Elongation factor Ts, the nucleotide exchange factor for elongation factor Tu, was the target, in its form from Leptospira borgpetersenii serovar Hardjo-bovis. The site was a largely nonpolar patch bordered by polar loops, and the binder was an 81-residue helical miniprotein.

Target sequence: MAAVTTDLIRELRERTSAGMMDCKKALEENNADIEKAITWLREKGIAKAAKKAGRETKEGRIVSYIHGNGKIGVLLELNSETDFVSKNEEFEALGKEICMQIAAMNPLYLNEESIPAADLEREKGIMKSQLEAEGKKAEQIEKILPGKIKKYVSEVCLVNQAFFKDDSKTIDDLVKEAIAKFGENITIAHFVRFQVGGL

Starting binder sequence: GLKKLQRELLKILKTQKDKKKYHNFLKASGISEDVMTFNKAIFYLDLVEAGEANEEDEKLAEKYFKKLIPILKRAQKKMAQ

Structure prediction before any mutation:
Amino acid sequence: MAAVTTDLIRELRERTSAGMMDCKKALEENNADIEKAITWLREKGIAKAAKKAGRETKEGRIVSYIHGNGKIGVLLELNSETDFVSKNEEFEALGKEICMQIAAMNPLYLNEESIPAADLEREKGIMKSQLEAEGKKAEQIEKILPGKIKKYVSEVCLVNQAFFKDDSKTIDDLVKEAIAKFGENITIAHFVRFQVGGL
Amino acid sequence: GLKKLQRELLKILKTQKDKKKYHNFLKASGISEDVMTFNKAIFYLDLVEAGEANEEDEKLAEKYFKKLIPILKRAQKKMAQ
């Protein structure tokens, strides 16, 4: 049984922004292994967010970001259950971070469900053609294709993108962390990205 | 320093058309990490050029410019063939 030290608790707090007692519990539950404690805390936050998922989000805030060169602009609708949360400064800060993600990583869709069926089938066809050009047989392609689709989704769907400031979490994880923090459902409803010259 | 790295980067990415050309080439190569490095580097380049980079932004700009330059040089060689 490894001892949970104050230094370990401090390190976990700095890396996760979780509360002191939660960090202590996470280390105690994971034999003072800080990496396992981080995973444990993330899974606990996901479970809390799952209990809130599906609740209607009738309140919200429009958040904007004009990128420093003036050539990229983003508008985001970020919704919550109450205006107590949507008016909170930390909620607005979350929205700004998501706007910066959209500016930096240019997602085409909100989530996998938002991908038009025709667009997805076109991308699958391109993937199949590339694999055939590599000499892959049909049964190999069938086994490889799901992974390539998952990767495509992680690149073009906002909620599946790795957060550009911390690639250990996705945008979905960032939202779930906020749901756990605020205690209500939070959803990304819509976004638009404009770029001068269509980049 | 940052100014030197910025100058070296801009010798390769002289125009918006260059940025699009290299971005598309990197996307076609299938190396996700290279595309991510490109996106992050360009994000910070935009801030530096606008005079809006704070001290933390400049540190990250330097980091991603260092990573992107060799990626672009390799891409440049492949495009010339």

All structures and binding effects were computed, and only experiments could confirm them. Initially, the binder's third helix supplied most of the interface, with its Phe43 against target Tyr65, His67, Met100, Ala104 and Phe164. Each variant was made by editing the best binder so far, the incumbent, and was compared with it.

The first variant, p.Met36Phe/p.Asp46Glu/p.Leu47Lys, changed third-helix residues touching target Met105, His67 and Asn69. Predicted binding was about the same, and the incumbent stayed. Binder Phe36 additionally reached target Glu155 and binder Glu46 preserved the hydrogen bonds, but the lysine made little contact, so gains and losses may have cancelled.

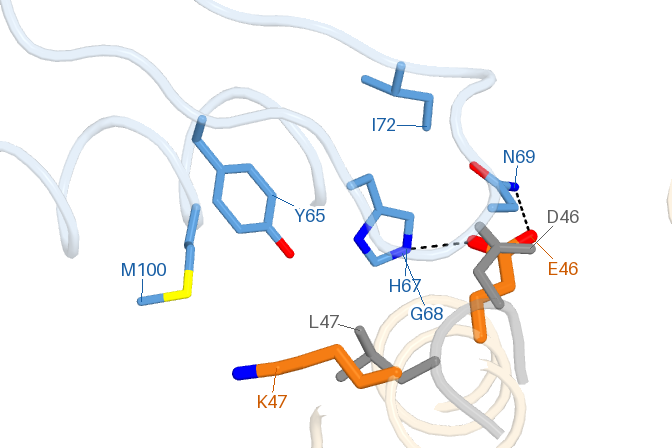
Edits p.Asp46Glu/p.Leu47Lys beside target His67 and Asn69, with old side chains gray, new ones orange and target residues blue. In every panel, a dashed line is a polar contact in that particular model; the text follows the consensus of the predictions, so the two can differ.

In p.Gln16Lys/p.Ala28Lys/p.Ala50Glu, two second-helix residues with little or no contact were replaced, along with an alanine resting on target Gly68. The computed verdict was beneficial, and this became the incumbent. Binder Glu50 hydrogen-bonded to the backbone of target Asn69, a plausible contribution, though not one tested alone.

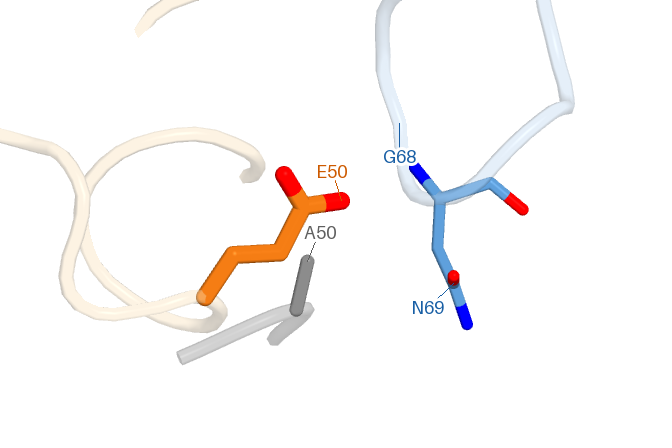
Edit p.Ala50Glu beside target Gly68 and Asn69.

The p.Lys16Glu/p.Leu47Lys variant replaced a free lysine and a leucine lying against target His67. It was predicted to engage the target about as strongly as the incumbent, which remained. Binder Glu16 reached target Gly198 and Leu199, perhaps offset by binder Glu50 losing its hydrogen bond.

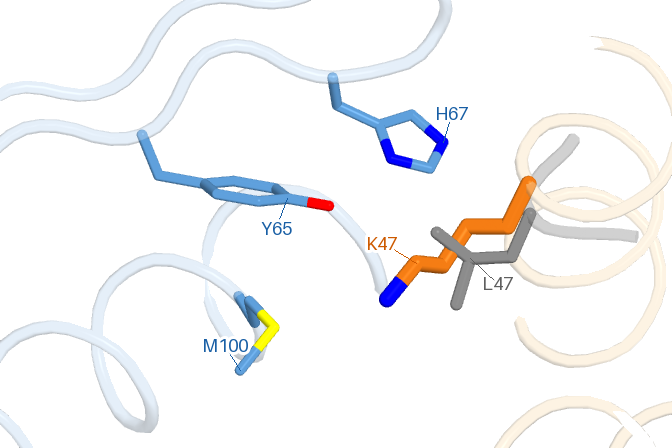
Edit p.Leu47Lys beside target Tyr65, His67 and Met100.

Both residues altered in p.Asp46Glu/p.Leu47Lys had touched target His67, and the aspartate also formed a salt bridge with target Lys71. Afterwards the binder was expected to hold on far more loosely, and the edits were dropped. The complex could not be modelled reliably, leaving unexplained why this pair had been tolerated earlier.

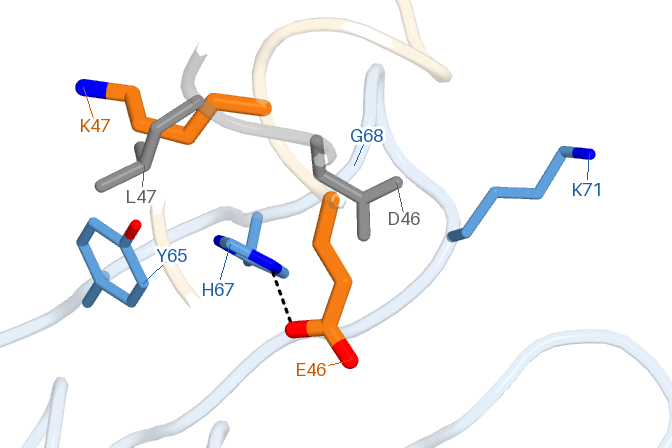
Edits p.Asp46Glu/p.Leu47Lys beside target His67 and Lys71.

Next, p.Phe43Val/p.Leu47Arg/p.Asp57Trp replaced the ring in the nonpolar patch, the leucine on target His67 and a fourth-helix aspartate grazing target Lys165. On this prediction, binding would be far weaker. No dependable arrangement emerged, possibly because valine was too small to cover the patch.

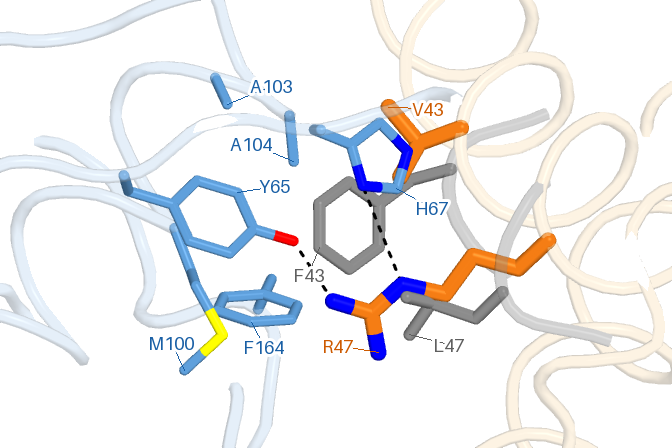
Edits p.Phe43Val/p.Leu47Arg beside target Tyr65, His67 and Phe164.

Of the residues changed in p.Arg7Lys/p.Leu47Lys/p.Ala53Met, only the leucine had a steady partner, target His67; the others lay in the first helix and a loop. This binder was expected to bind more avidly and became the incumbent. The new side chains made little or no contact, but binder Tyr64 gained a hydrogen bond to the backbone of target Phe164, suggesting an indirect effect.

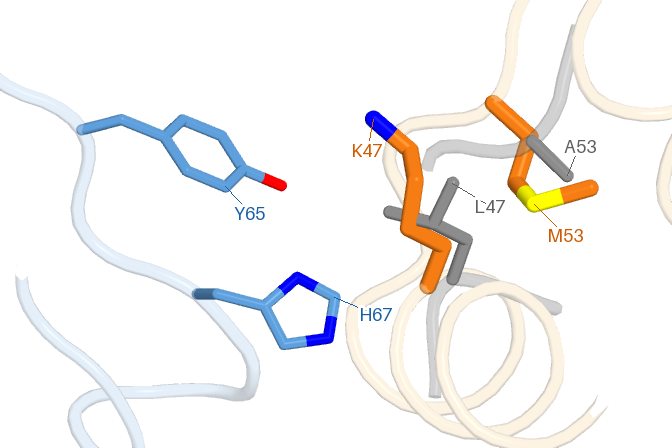
Edits p.Leu47Lys/p.Ala53Met with target Tyr65 and His67.

The pair p.Lys40Ala/p.Asp46Glu concerned a third-helix lysine lying across target Met105 and Phe164 and the aspartate hydrogen-bonded to target His67. It helped predicted binding and was carried forward. Binder Glu46 kept the bond, while the alanine only skimmed the target. Removing a charge from a nonpolar surface may have helped, although the edits were not separated.

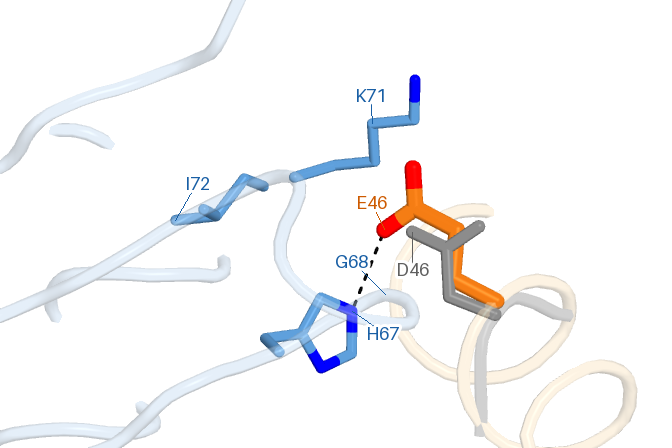
Edit p.Asp46Glu beside target His67, Gly68 and Lys71.

With p.Phe43Tyr/p.Glu49Gln/p.Glu50Tyr, the central ring changed together with two glutamates, the first grazing target Asn69, the second hydrogen-bonded to the backbone of target Gly68 and Asn69. The prediction judged this detrimental. Binder Tyr43 bonded to target Tyr65 but left target Met100, and binder Tyr50 lacked the backbone bonds; either loss could have mattered.

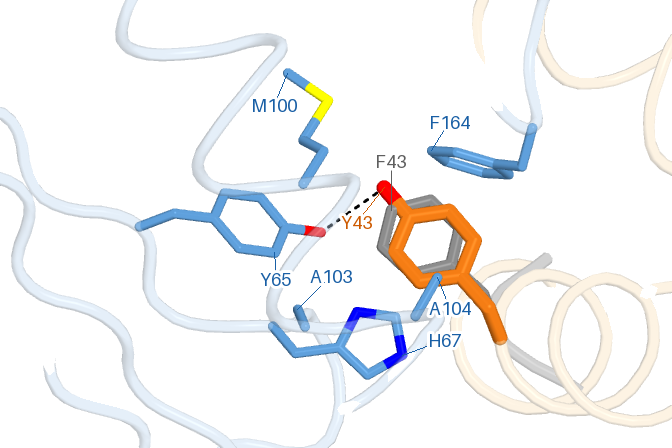
Edit p.Phe43Tyr beside target Tyr65, Met100 and Phe164.

The p.Met36Leu/p.Glu49His/p.Glu50Tyr variant replaced the same glutamates and a methionine spanning target Met105, Ala162 and Phe164. In the model it engaged the target less strongly than the incumbent. Binder Leu36 retained only target Met105 and the bonds from binder position 50 again vanished, so both packing and polar contact may have suffered.

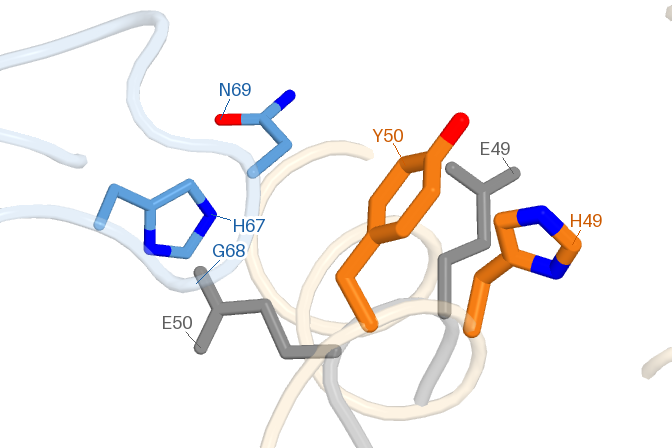
Edits p.Glu49His/p.Glu50Tyr beside target Gly68 and Asn69.

The reversions p.Ala40Lys/p.Glu46Asp/p.Lys47Leu replaced two lightly contacting residues and the glutamate bonded to target His67. The binder was then predicted to hold on more loosely. Packing returned, as did the salt bridge to target Lys71, but binder Asn39 and Tyr64 lost their contacts. A lysine on the nonpolar surface may have cost more than the restored contacts repaid.

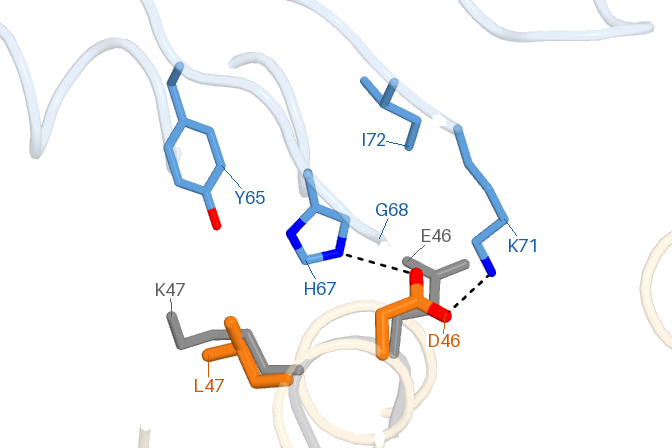
Edits p.Glu46Asp/p.Lys47Leu beside target His67 and Lys71.

In p.Ser32Lys/p.Phe43Tyr/p.Leu60Trp, the central ring was edited alongside a third-helix serine bonded to target Glu155 and a fourth-helix leucine against target Lys165. By this prediction, binding would be much weaker. Binder Lys32 bonded to target Ser154 instead, the tyrosine again missed target Met100, and the tryptophan kept the leucine's partner. Three larger side chains may have disturbed the fit.

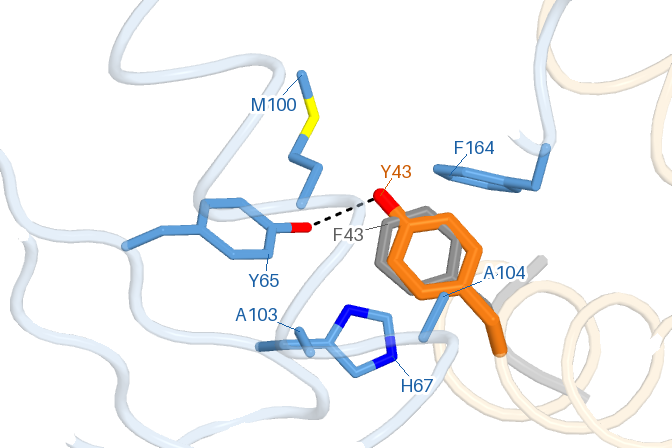
Edit p.Phe43Tyr beside target Tyr65, His67 and Met100.

The edits p.Met36Leu/p.Leu60Asp replaced the methionine spanning target Met105, Ala162 and Phe164 and the leucine on target Lys165. This binder was expected to bind less avidly. Both new residues made only glancing contact, and the aspartate formed no salt bridge, suggesting that packing mattered more here than opposite charge.

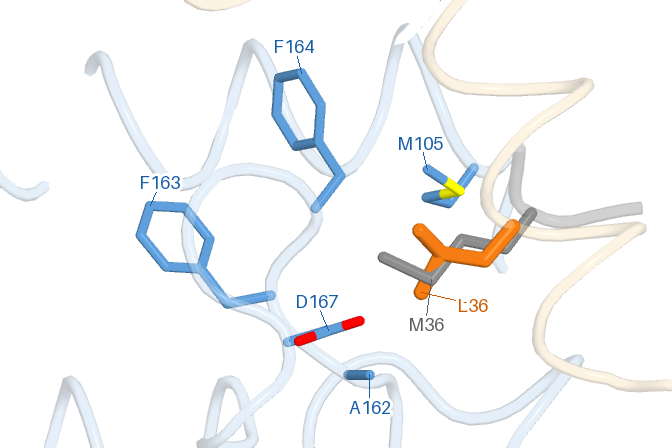
Edit p.Met36Leu beside target Met105, Ala162 and Phe164.

All three residues replaced in p.Ala40Lys/p.Phe43Ile/p.Tyr64Val had met target Phe164, by a light touch, ring packing and a backbone hydrogen bond respectively. The combination hurt predicted binding severely. The binder could not be placed with confidence, conceivably because branched aliphatic side chains could not stand in for the aromatic ones.

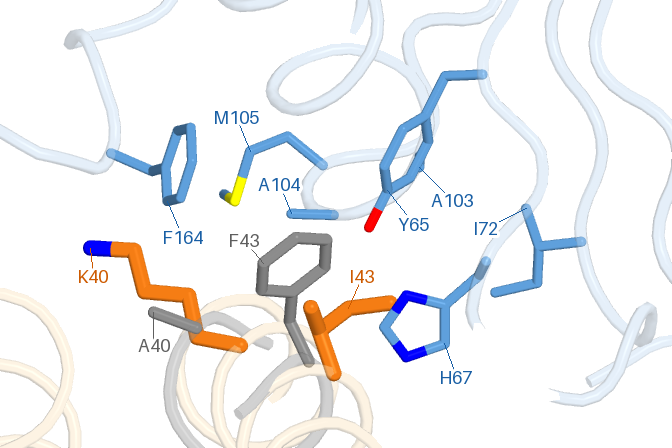
Edits p.Ala40Lys/p.Phe43Ile beside target His67, Met105 and Phe164.

The p.Lys47Leu/p.Glu50Ala variant reverted a lysine brushing target Tyr65 and His67 and the glutamate bonded to target Gly68 and Asn69. The computed verdict was essentially inconsequential, and the incumbent stayed. Renewed leucine packing on target His67 may have compensated for the lost hydrogen bonds, or those bonds were worth little.

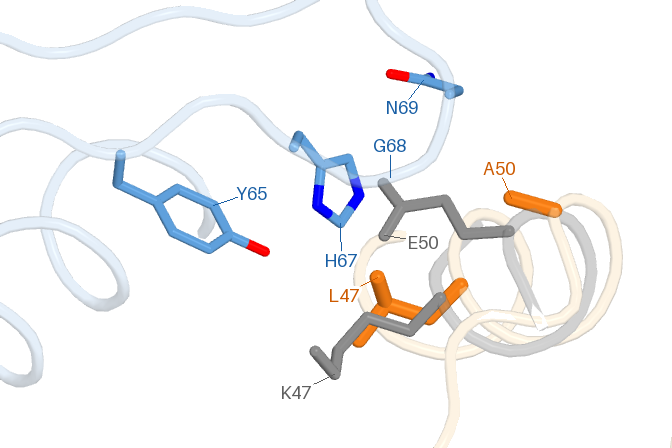
Edits p.Lys47Leu/p.Glu50Ala beside target His67, Gly68 and Asn69.

In p.Ala40Glu/p.Leu60Trp, the outgoing alanine had skimmed target Met105 and Phe164, and the leucine had rested on target Lys165. The modelled variant engaged the target far less strongly. Both replacements made contact, but hydrogen bonds from binder Ser32 to target Glu155 and binder Glu50 to target Asn69 disappeared. A carboxylate against target Phe164, the tryptophan's bulk, or both could have been responsible.

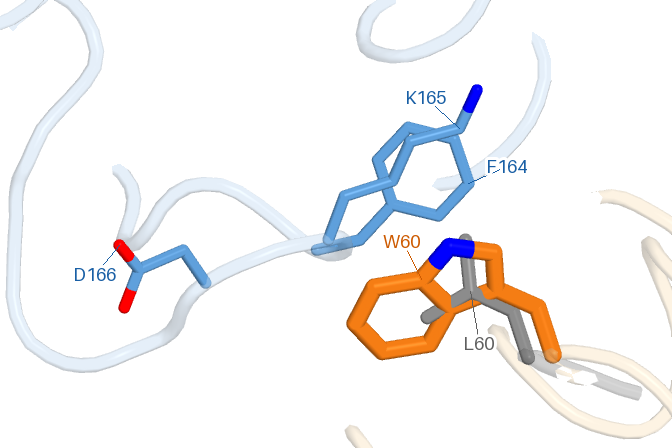
Edit p.Leu60Trp beside target Phe164, Lys165 and Asp166.

The set p.Met36Phe/p.Glu46Gly/p.Glu50Ala replaced the methionine on the nonpolar patch and the glutamates bonded to target His67, Gly68 and Asn69. The binder was predicted to hold on about as tightly as the incumbent, which was retained. Binder Phe36 kept the methionine's partners and added target Asp167; either this offset the missing bonds or they were dispensable.

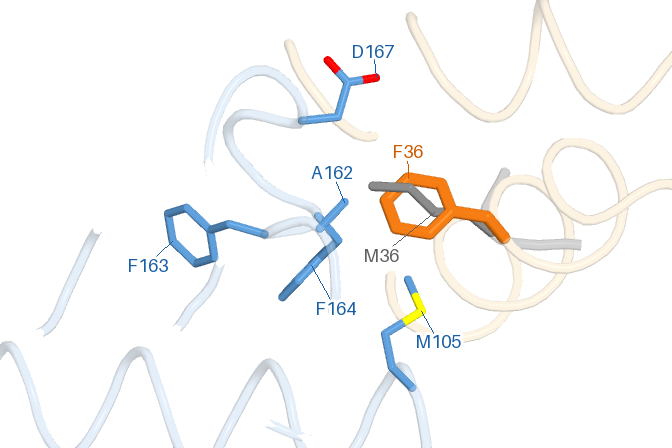
Edit p.Met36Phe beside target Met105, Phe164 and Asp167.

In p.Met36Phe/p.Phe43His/p.Leu60Trp, that methionine changed along with the central ring and the leucine on target Lys165. On this prediction, binding would be far weaker. Binder His43 missed target Met100, and hydrogen bonds to target Glu155 and Gly68 were lost. Since binder Phe36 had been tolerated before, the smaller, more polar histidine or the bulky tryptophan seemed likelier causes.

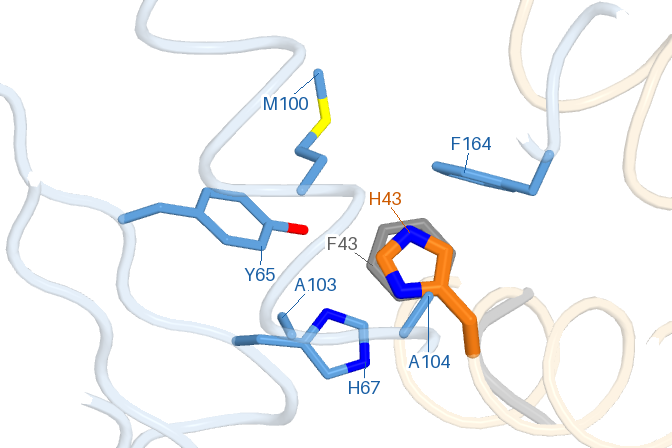
Edit p.Phe43His beside target His67, Met100 and Phe164.

The best design was therefore the seventh variant, predicted to bind far better than the start. It carried p.Arg7Lys/p.Gln16Lys/p.Ala28Lys/p.Lys40Ala/p.Asp46Glu/p.Leu47Lys/p.Ala50Glu/p.Ala53Met, and its interface was modelled with confidence.

Final binder sequence: GLKKLQKELLKILKTKKDKKKYHNFLKKSGISEDVMTFNAAIFYLEKVEEGEMNEEDEKLAEKYFKKLIPILKRAQKKMAQ

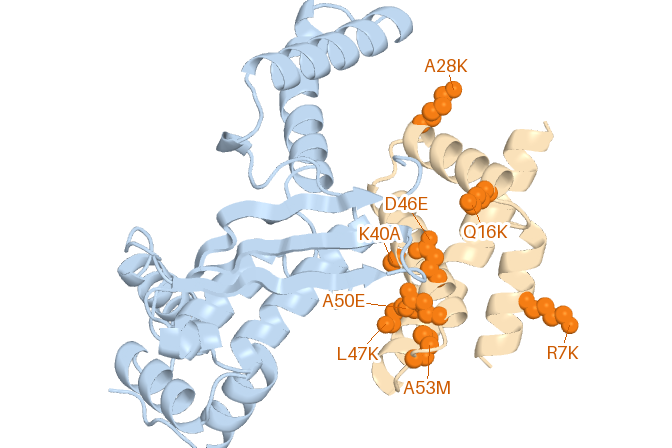
The final complex, with the target pale blue, the binder pale orange and side chains differing from the start as orange spheres.

Overall, the predictions favored phenylalanine at binder position 43, covering target Tyr65, His67, Met100, Ala104 and Phe164. Every variant replacing it fared worse, though always with other edits present. Around it, they favored methionine or phenylalanine over leucine at binder position 36, a small uncharged residue at 40, and leucine rather than tryptophan or aspartate at 60. At the edges, the preferred design hydrogen-bonded binder Ser32 to target Glu155 and binder Tyr64 to the backbone of target Phe164. Glutamates at binder positions 46 and 50 suited the target stretch from His67 to Asn69 but were replaceable in some combinations, whereas tyrosine at 50 appeared only in poorer variants and the effect of lysine at 47 seemed to depend on context. The pattern argued chiefly against placing charge on the nonpolar patch or giving up its aromatic packing.